The target is an antibiotic biosynthesis monooxygenase from Pseudonocardiales, and the binder is a small helical protein.

Target sequence: MAIVVRAELRIAPGTREEFLKAATALTDAAAKEAGTLRYDWYTSDDPTEFVVIEEYADPDAALAHNQNCAVLLRRIGKVAEITSADLHGYLGPTLEAWVAERSFAHAYSPLG

Starting binder sequence: MKLSKEEKKRRNDEIYDKILPFIIKLGKFLQEGKGEEAEEEVGKELIEFLKKEGISEEEFKELAREKNNFGSWHLYLIYLEALKRQ

This is the structural model for those sequences.
Amino acid sequence: MAIVVRAELRIAPGTREEFLKAATALTDAAAKEAGTLRYDWYTSDDPTEFVVIEEYADPDAALAHNQNCAVLLRRIGKVAEITSADLHGYLGPTLEAWVAERSFAHAYSPLG
Amino acid sequence: MKLSKEEKKRRNDEIYDKILPFIIKLGKFLQEGKGEEAEEEVGKELIEFLKKEGISEEEFKELAREKNNFGSWHLYLIYLEALKRQ
């Protein structure tokens, strides 16, 4: 069952170039991962706000992306904070626990 | 002696950078289909590493919670399972 994630991030002022470099590298890495089906970045008229939409074939694929890209995600974490994360699908115990520990994160099960 | 919030954050950042290799190692094993054996091996290595670094279970949990990589939380859960098997 596919996992869909929408995350909102806010970057520190003056870090846009560093953030975009890491985000571009993440997109490139995601394109090479068989289980990562979508990895799209979006911006707004607020230059510090970004959204990423990610899709994974299953929960293990989501874990694998995060593990494979741990260094790049660490670089993102130095310049940005996640302000919202909505995870959709049958998440499995690890992703469910991840959501349960974070007030900015929410889980949504498939309808039906 | 207690660390300030800023000093604790710096310590957590330094320790997390040392944890990253474990996250990457786990990812490679899982992509190779080595599942539960890989998790058990990584869990044992984590126990020895955290003992060497003087990091408690509660400190590791807080570190894994603060860092938002799905793999860091997965690593914490693997560590807990390894502790139960001691």
């Amino acid at each position: 069952m596919a996992i869909v994630v929408r995350a909102e991030l806010r970057i520190a002022p003056g870090t846009r170039e560093e953030f975009l470099k890491a985000a571009t590298a993440l997109t490139d890495a995601a394109a090479k991962e068989a289980g990562t089906l979508r990895y799209d970045w979006y911006t707004s008229d607020d230059p510090t706000e970004f959204v990423v939409i990610e899709e994974y074939a299953d929960p293990d694929a989501a874990l694998a992306h995060n593990q494979n890209c741990a260094v790049l995600l660490r670089r993102i974490g130095k310049v940005a904070e996640i302000t919202s994360a909505d995870l959709h699908g049958y998440l499995g115990p690890t992703l469910e626990a991840w959501v349960a520990e974070r007030s900015f994160a929410h889980a949504y099960s498939p309808l039906g | 002696m207690k660390l300030s919030k800023e000093e604790k954050k710096r310590r957590n950042d330094e320790i997390y950078d040392k944890i990253l290799p474990f996250i990457i190692k786990l990812g490679k094993f899982l992509q190779e289909g080595k599942g539960e054996e890989a998790e058990e091996e990584v869990g044992k290595e984590l126990i020895e590493f955290l003992k060497k670094e003087g990091i408690s279970e509660e400190e590791f949990k807080e570190l894994a919670r603060e860092k938002n990589n799905f793999g860091s939380w997965h690593l914490y859960l693997i560590y807990l399972e390894a502790l139960k098997r001691q």

Nobody has measured binding here: the structures, and the effect given for each change, are the output of a structure prediction model.

The first variant was D13->Q + G27->W, both in the binder's first helix. D13 packed against the target's R74 and formed a salt bridge with it, while G27 only brushed the target's Q67. On this prediction, D13->Q + G27->W would make binding much weaker, so the starting design was kept. The model gave no trustworthy placement for this variant, so its new contacts can't be read. One likely factor is that glutamine has no charge to pair with R74, though the tryptophan arrived at the same time and may share the blame.

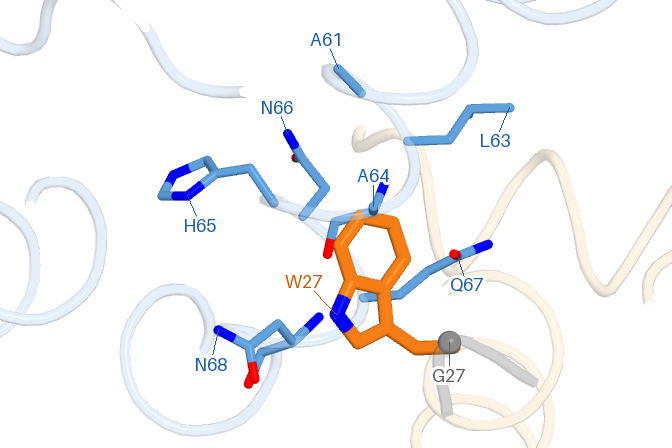
G27->W laid onto the earlier design's pose, with the old side chain in gray, the new one in orange and target residues including A64, N66 and Q67 in blue. These views use one predicted model apiece and draw its polar contacts as dashes; the text goes by what most predictions agree on, which may be fewer bonds.

The next variant, again built on the starting design, was R65->E + N69->Q. R65, in the third helix, formed a salt bridge with the target's E101, and its backbone hydrogen-bonded to R102. N69, in the loop before the fourth helix, packed on the target's N66 and hydrogen-bonded to that residue's backbone through its side chain. The interface with the target after R65->E + N69->Q is plausibly far less stable, and the variant was set aside. E65 kept the backbone bond to R102 but now sat near E101 with the same negative charge, a probable source of repulsion. Q69 moved its contacts to L73, and the neighboring N68 lost its hold on I82 and W98.

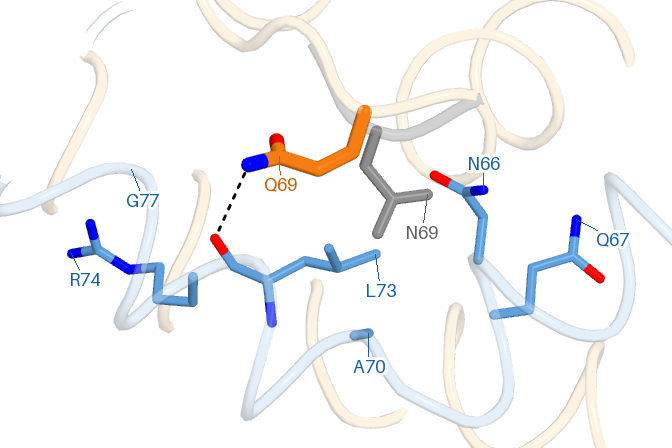
N69->Q beside the target's N66, L73 and R74.

Then came D17->W + N68->E, also on the starting design. D17, in the first helix, formed a salt bridge with the target's R74. N68, in the loop, packed on I82, hydrogen-bonded to R102 through its side chain and bonded to W98 through its backbone. With D17->W + N68->E, this binder is predicted to grip the target worse, and the starting design stayed in place. W17 packed on R74 but could no longer pair with its charge, which may be part of the cost. E68 held on to I82 and added F104, but its bonds to W98 and R102 were gone. The two changes can't be separated.

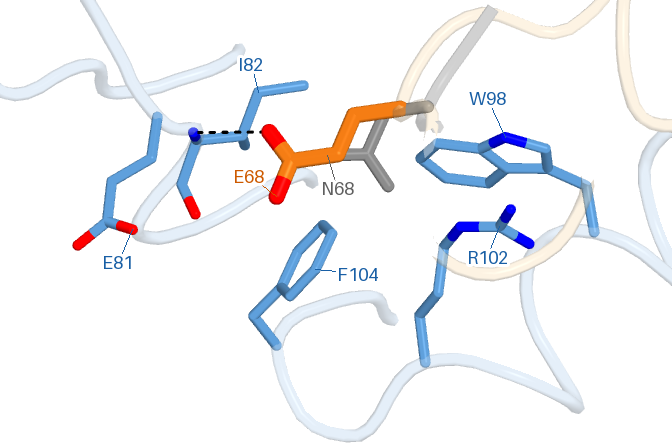
N68->E near the target's I82, W98, R102 and F104.

The following variant was Q31->E + F70->Q. Q31, late in the first helix, made only slight contact with the target's A64 and N68. F70, at the start of the fourth helix, packed on A62, N66, L87, L95 and W98, and its backbone hydrogen-bonded to N66. For the Q31->E + F70->Q variant, we'd expect binding to be much weaker than the running best's, so the starting design still stood. Again the model offered no reliable pose. A plausible reason is that polar glutamine is a poor replacement for phenylalanine among mostly nonpolar neighbors.

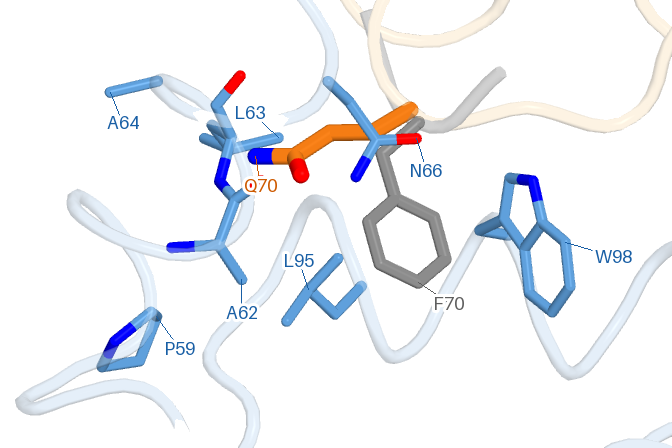
F70->Q laid onto the earlier design's pose, among the target's A62, N66, L95 and W98.

Next was Y16->F + W73->F. Y16, in the first helix, packed on the target's R74. W73, in the fourth, packed on A97, W98 and E101. On this prediction, Y16->F + W73->F would make binding much stronger, and both changes were carried forward. The whole binder shifted its pose. F16 now reached A70 and V71 as well as R74, while F73 kept the contacts W73 had made. D13 gained a salt bridge with K78, although D17 lost its own with R74. Phenylalanine, lacking tyrosine's hydroxyl, probably suits nonpolar A70 and V71 better, but the variant doesn't show how much each change contributed.

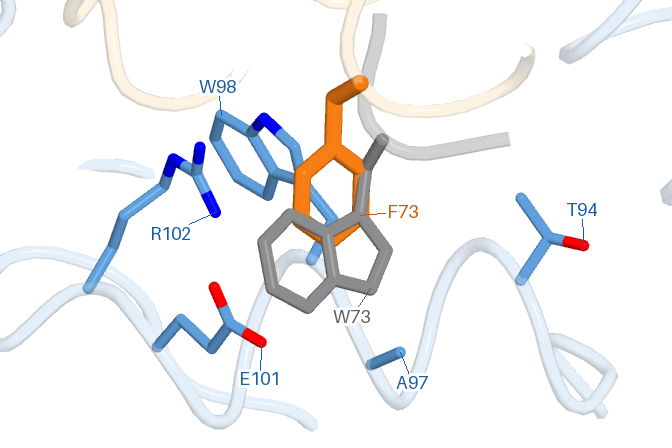
W73->F against the target's A97, W98 and E101.

On this new best design so far, the next variant was I23->L + F70->L. I23, in the first helix, packed on the target's Q67 and A70. F70 now packed on L63, N66, T94, L95 and W98. The interface with the target after I23->L + F70->L is plausibly as stable as before, so neither change was adopted. L23 made looser contact with Q67 and A70. L70 lost T94 but kept the rest, perhaps because leucine is also a sizeable nonpolar side chain.

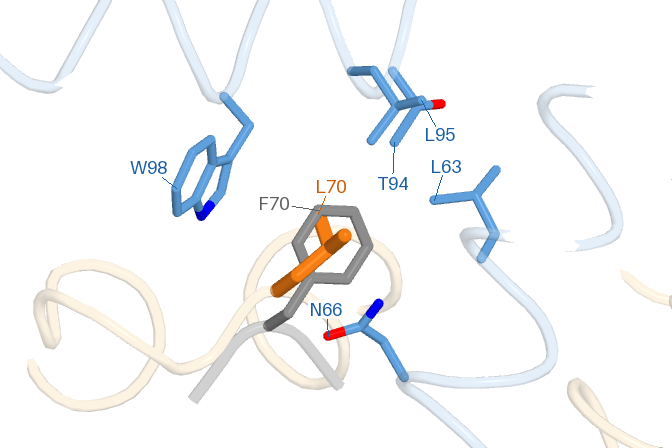
F70->L among the target's L63, N66, T94, L95 and W98.

The variant after that was F16->L + N68->H. F16 packed on the target's A70, V71 and R74. N68, since the shift in pose, packed on G77 and I82 and hydrogen-bonded to the backbone of L73 through its side chain. With F16->L + N68->H, this binder is predicted to grip the target much worse, and the best design so far was unchanged. L16 touched only R74, and H68 packed on I76, G77 and I82 without the bond to L73. Leucine's smaller, non-aromatic side chain may fill the space by A70 and V71 less well, though the histidine could be responsible too.

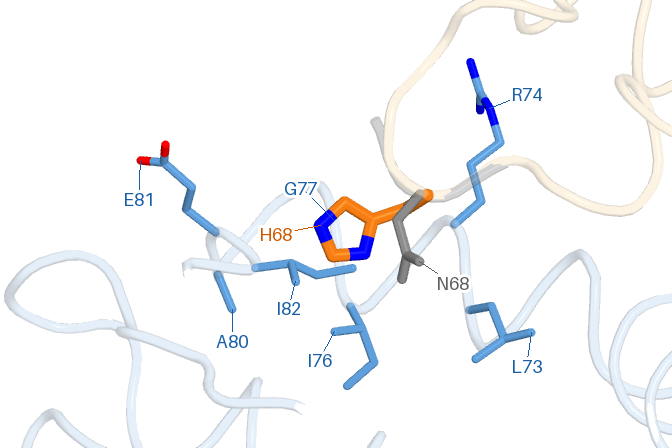
N68->H near the target's L73, I76, G77 and I82.

Then D13->Y + N69->D was tried. D13 now held salt bridges with both R74 and K78 of the target, and N69 packed on R74. For the D13->Y + N69->D variant, we'd expect binding to be much weaker than the running best's, and it was dropped. Y13 packed on R74 and K78 and hydrogen-bonded to the backbone of G77, but it carried no negative charge to offset those two positive residues, a likely loss. D69 made only faint contacts with N66, L73 and W98.

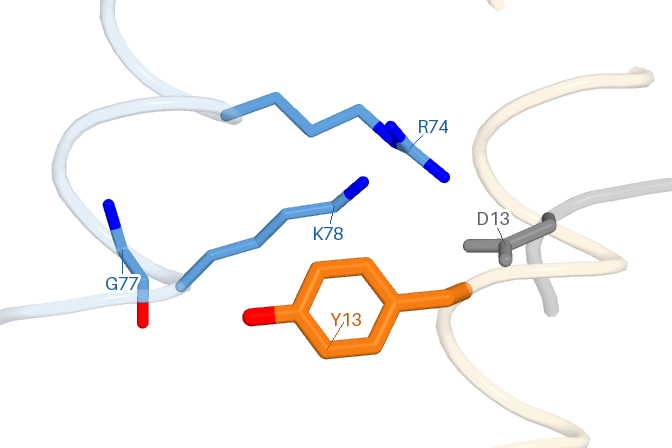
D13->Y beside the target's R74, G77 and K78.

The same two first-helix positions that face R74 were changed together in D13->E + F16->N. D13 paired with the target's R74 and K78, and F16 packed on A70, V71 and R74. On this prediction, D13->E + F16->N would make binding weaker, so D13 and F16 both stayed. E13 kept both salt bridges, as its matching charge would suggest. N16 kept only R74, and its polar side chain is probably a poorer match for A70 and V71.

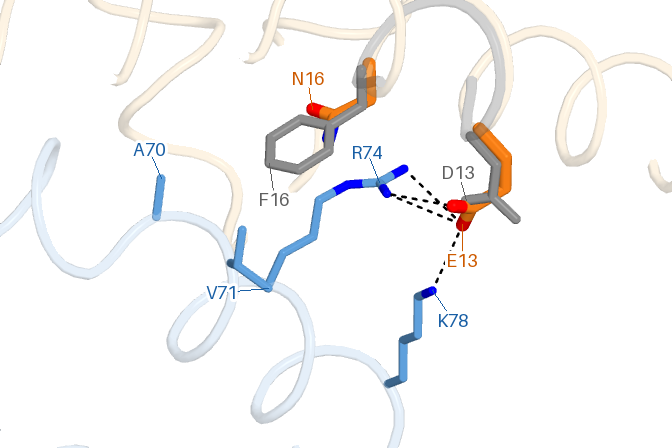
F16->N and D13->E facing the target's A70, V71, R74 and K78.

Next came I24->Y + R65->F. I24, in the first helix, had no lasting contact with the target. R65, in the third, had only a light touch on E101 since the pose shifted. The interface with the target after I24->Y + R65->F is plausibly more stable, and both changes were carried forward. F65 packed on E101, while Y24 came only lightly against Q67, N68 and V71. The bulky phenylalanine may simply make fuller contact than the arginine did, but the tyrosine's share is unknown.

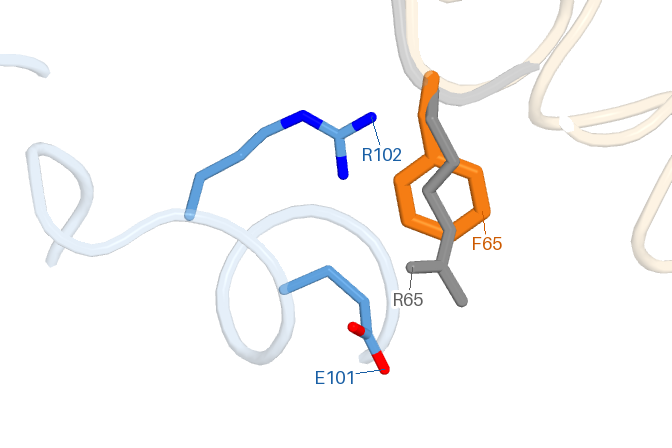
R65->F against the target's E101 and R102.

From this updated best design so far, the next variant was I23->L + S56->T. I23 packed on the target's Q67 and A70, and S56, in a loop, had no lasting contact with the target. With I23->L + S56->T, this binder is predicted to grip the target worse, and the isoleucine and serine were retained. L23 again made thinner contact with Q67 and A70, and T56 still touched nothing on the target. The looser packing might matter, but I23->L had shown no predicted cost when paired with F70->L, so the contacts don't settle the question.

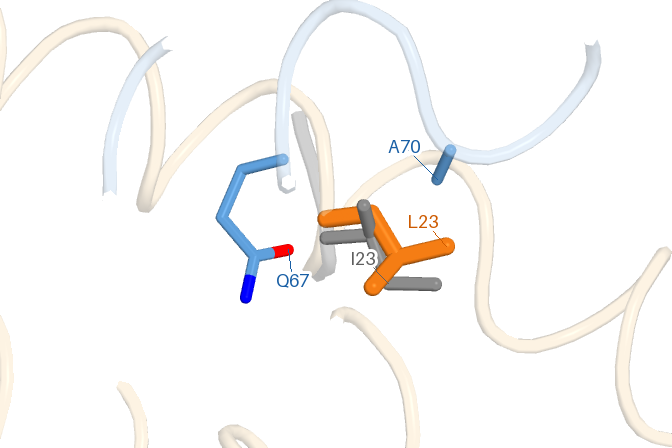
I23->L near the target's Q67 and A70.

The variant K67->H + F70->Y followed. K67, in the loop, formed a salt bridge with the target's E81, and F70 packed on L63, N66, T94, L95 and W98. For the K67->H + F70->Y variant, we'd expect binding to be on par with the running best's, so it didn't replace that design. H67 packed on G77, E81, I82 and F104 and hydrogen-bonded to the backbone of I82. Y70 kept N66 and W98 and added L73. Tyrosine retains the aromatic ring, which may help explain why it was tolerated.

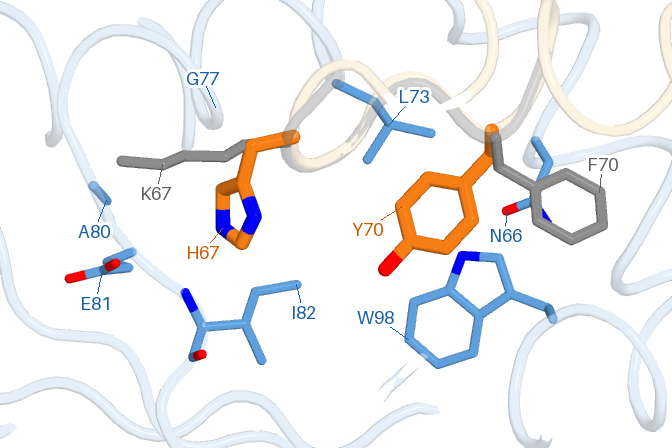
F70->Y and K67->H among the target's N66, L73, E81, I82 and W98.

Two first-helix changes came next, N12->D + Q31->Y. N12 lightly touched the target's R74, and Q31 did the same with A64. On this prediction, N12->D + Q31->Y would make binding weaker, and neither change was kept. D12 still made only slight contact with R74, while Y31 packed on A64 and N68. The contacts don't explain the result: the larger side chain touched more of the target without any predicted gain.

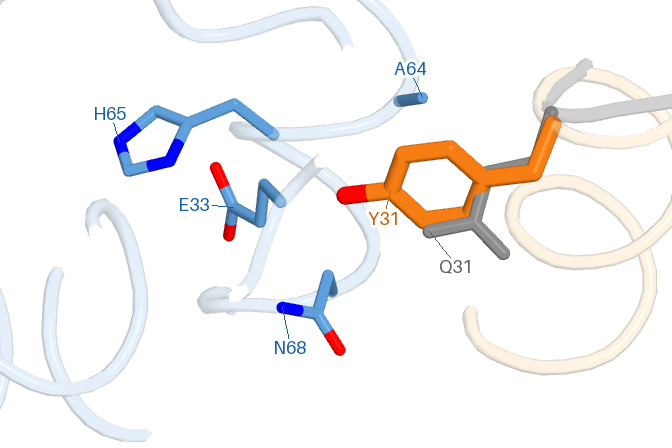
Q31->Y near the target's A64 and N68.

The next variant, F16->M + F73->L, replaced two aromatic residues. F16 packed on the target's A70, V71 and R74, and F73 on A97, W98, E101 and R102. The interface with the target after F16->M + F73->L is plausibly far less stable, so both phenylalanines remained. M16 touched only R74, and L73 only A97 and W98. The loss of both aromatic rings is a reasonable explanation, though the variant can't divide the cost between them.

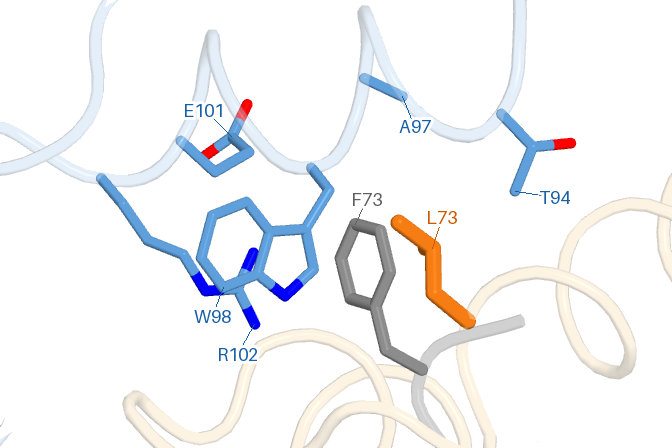
F73->L against the target's A97, W98, E101 and R102.

Then came E32->K + K67->S. E32, in the first helix, had no lasting contact with the target, and K67 formed a salt bridge with E81. With E32->K + K67->S, this binder is predicted to grip the target about the same, and the best design so far was left as it was. K32 also stayed clear of the target, and S67 lightly touched G77 and A80. Serine can't form a salt bridge, so the pairing with E81 appears to contribute little.

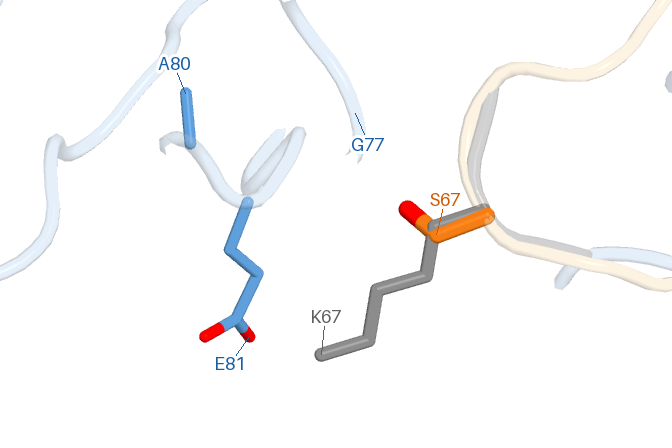
K67->S near the target's G77, A80 and E81.

The variant E66->D + K67->R changed two neighboring loop residues. E66 formed a salt bridge with the target's R74, and K67 one with E81. For the E66->D + K67->R variant, we'd expect binding to be weaker than the running best's, so E66 and K67 stayed. Both salt bridges survived, and R67 also packed on F104 and hydrogen-bonded to the backbone of I82. Nearby, however, N68 lost its bond to L73, N69 its packing on R74 and F70 its contact with T94. Those losses may outweigh the gains, but the cause remains uncertain.

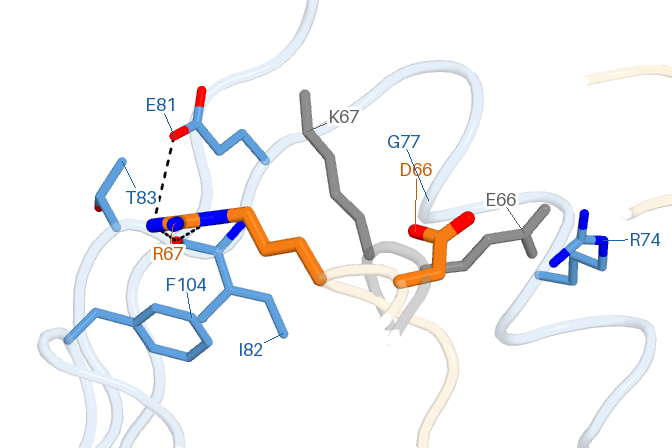
K67->R and E66->D near the target's R74, E81, I82 and F104.

The overall best was therefore the design carrying Y16->F, W73->F, I24->Y and R65->F, predicted to bind much more strongly than the starting design.

Final binder sequence: MKLSKEEKKRRNDEIFDKILPFIYKLGKFLQEGKGEEAEEEVGKELIEFLKKEGISEEEFKELAFEKNNFGSFHLYLIYLEALKRQ

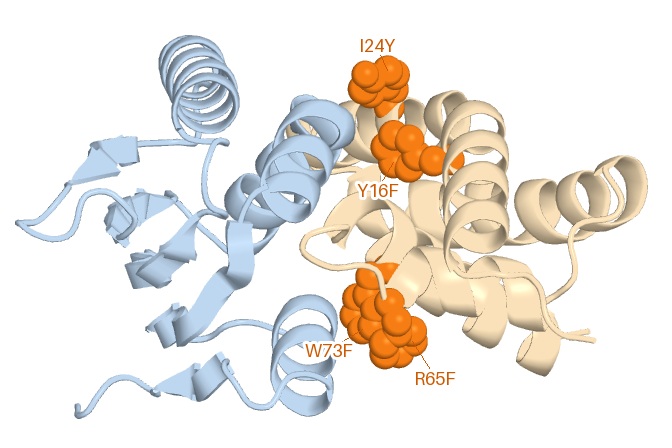
The whole final complex, with the target in pale blue, the binder in pale orange and the side chains that differ from the start as orange spheres.

Taken together, the predictions favor a binder that sets aromatic side chains against this target's helices. At position 16, phenylalanine is the choice to keep beside A70 and V71: leucine, asparagine and methionine all lost those contacts in variants that fared worse, though each came with another change. At 73, phenylalanine against A97, W98 and E101 looks better than leucine, with the same caution. Position 70 needs a sizeable, largely nonpolar side chain. Leucine and tyrosine passed there without a predicted cost, while glutamine appeared in a variant that fared much worse.

Charge matters at the edges. An acid at 13 suits the target's R74 and K78, and both variants that removed it were predicted to be much weaker. At 65, near E101, phenylalanine is favored and glutamate is best avoided. Position 67 is more forgiving, since histidine and serine both held level, so its salt bridge with E81 seems dispensable. The asparagines at 68 and 69 are worth keeping, because every variant that replaced either one fared worse, though never as a lone change. Finally, added bulk or added contacts are no guarantee: Q31->Y touched more of the target, and K67->R made more contacts, yet both belonged to variants predicted to bind more weakly.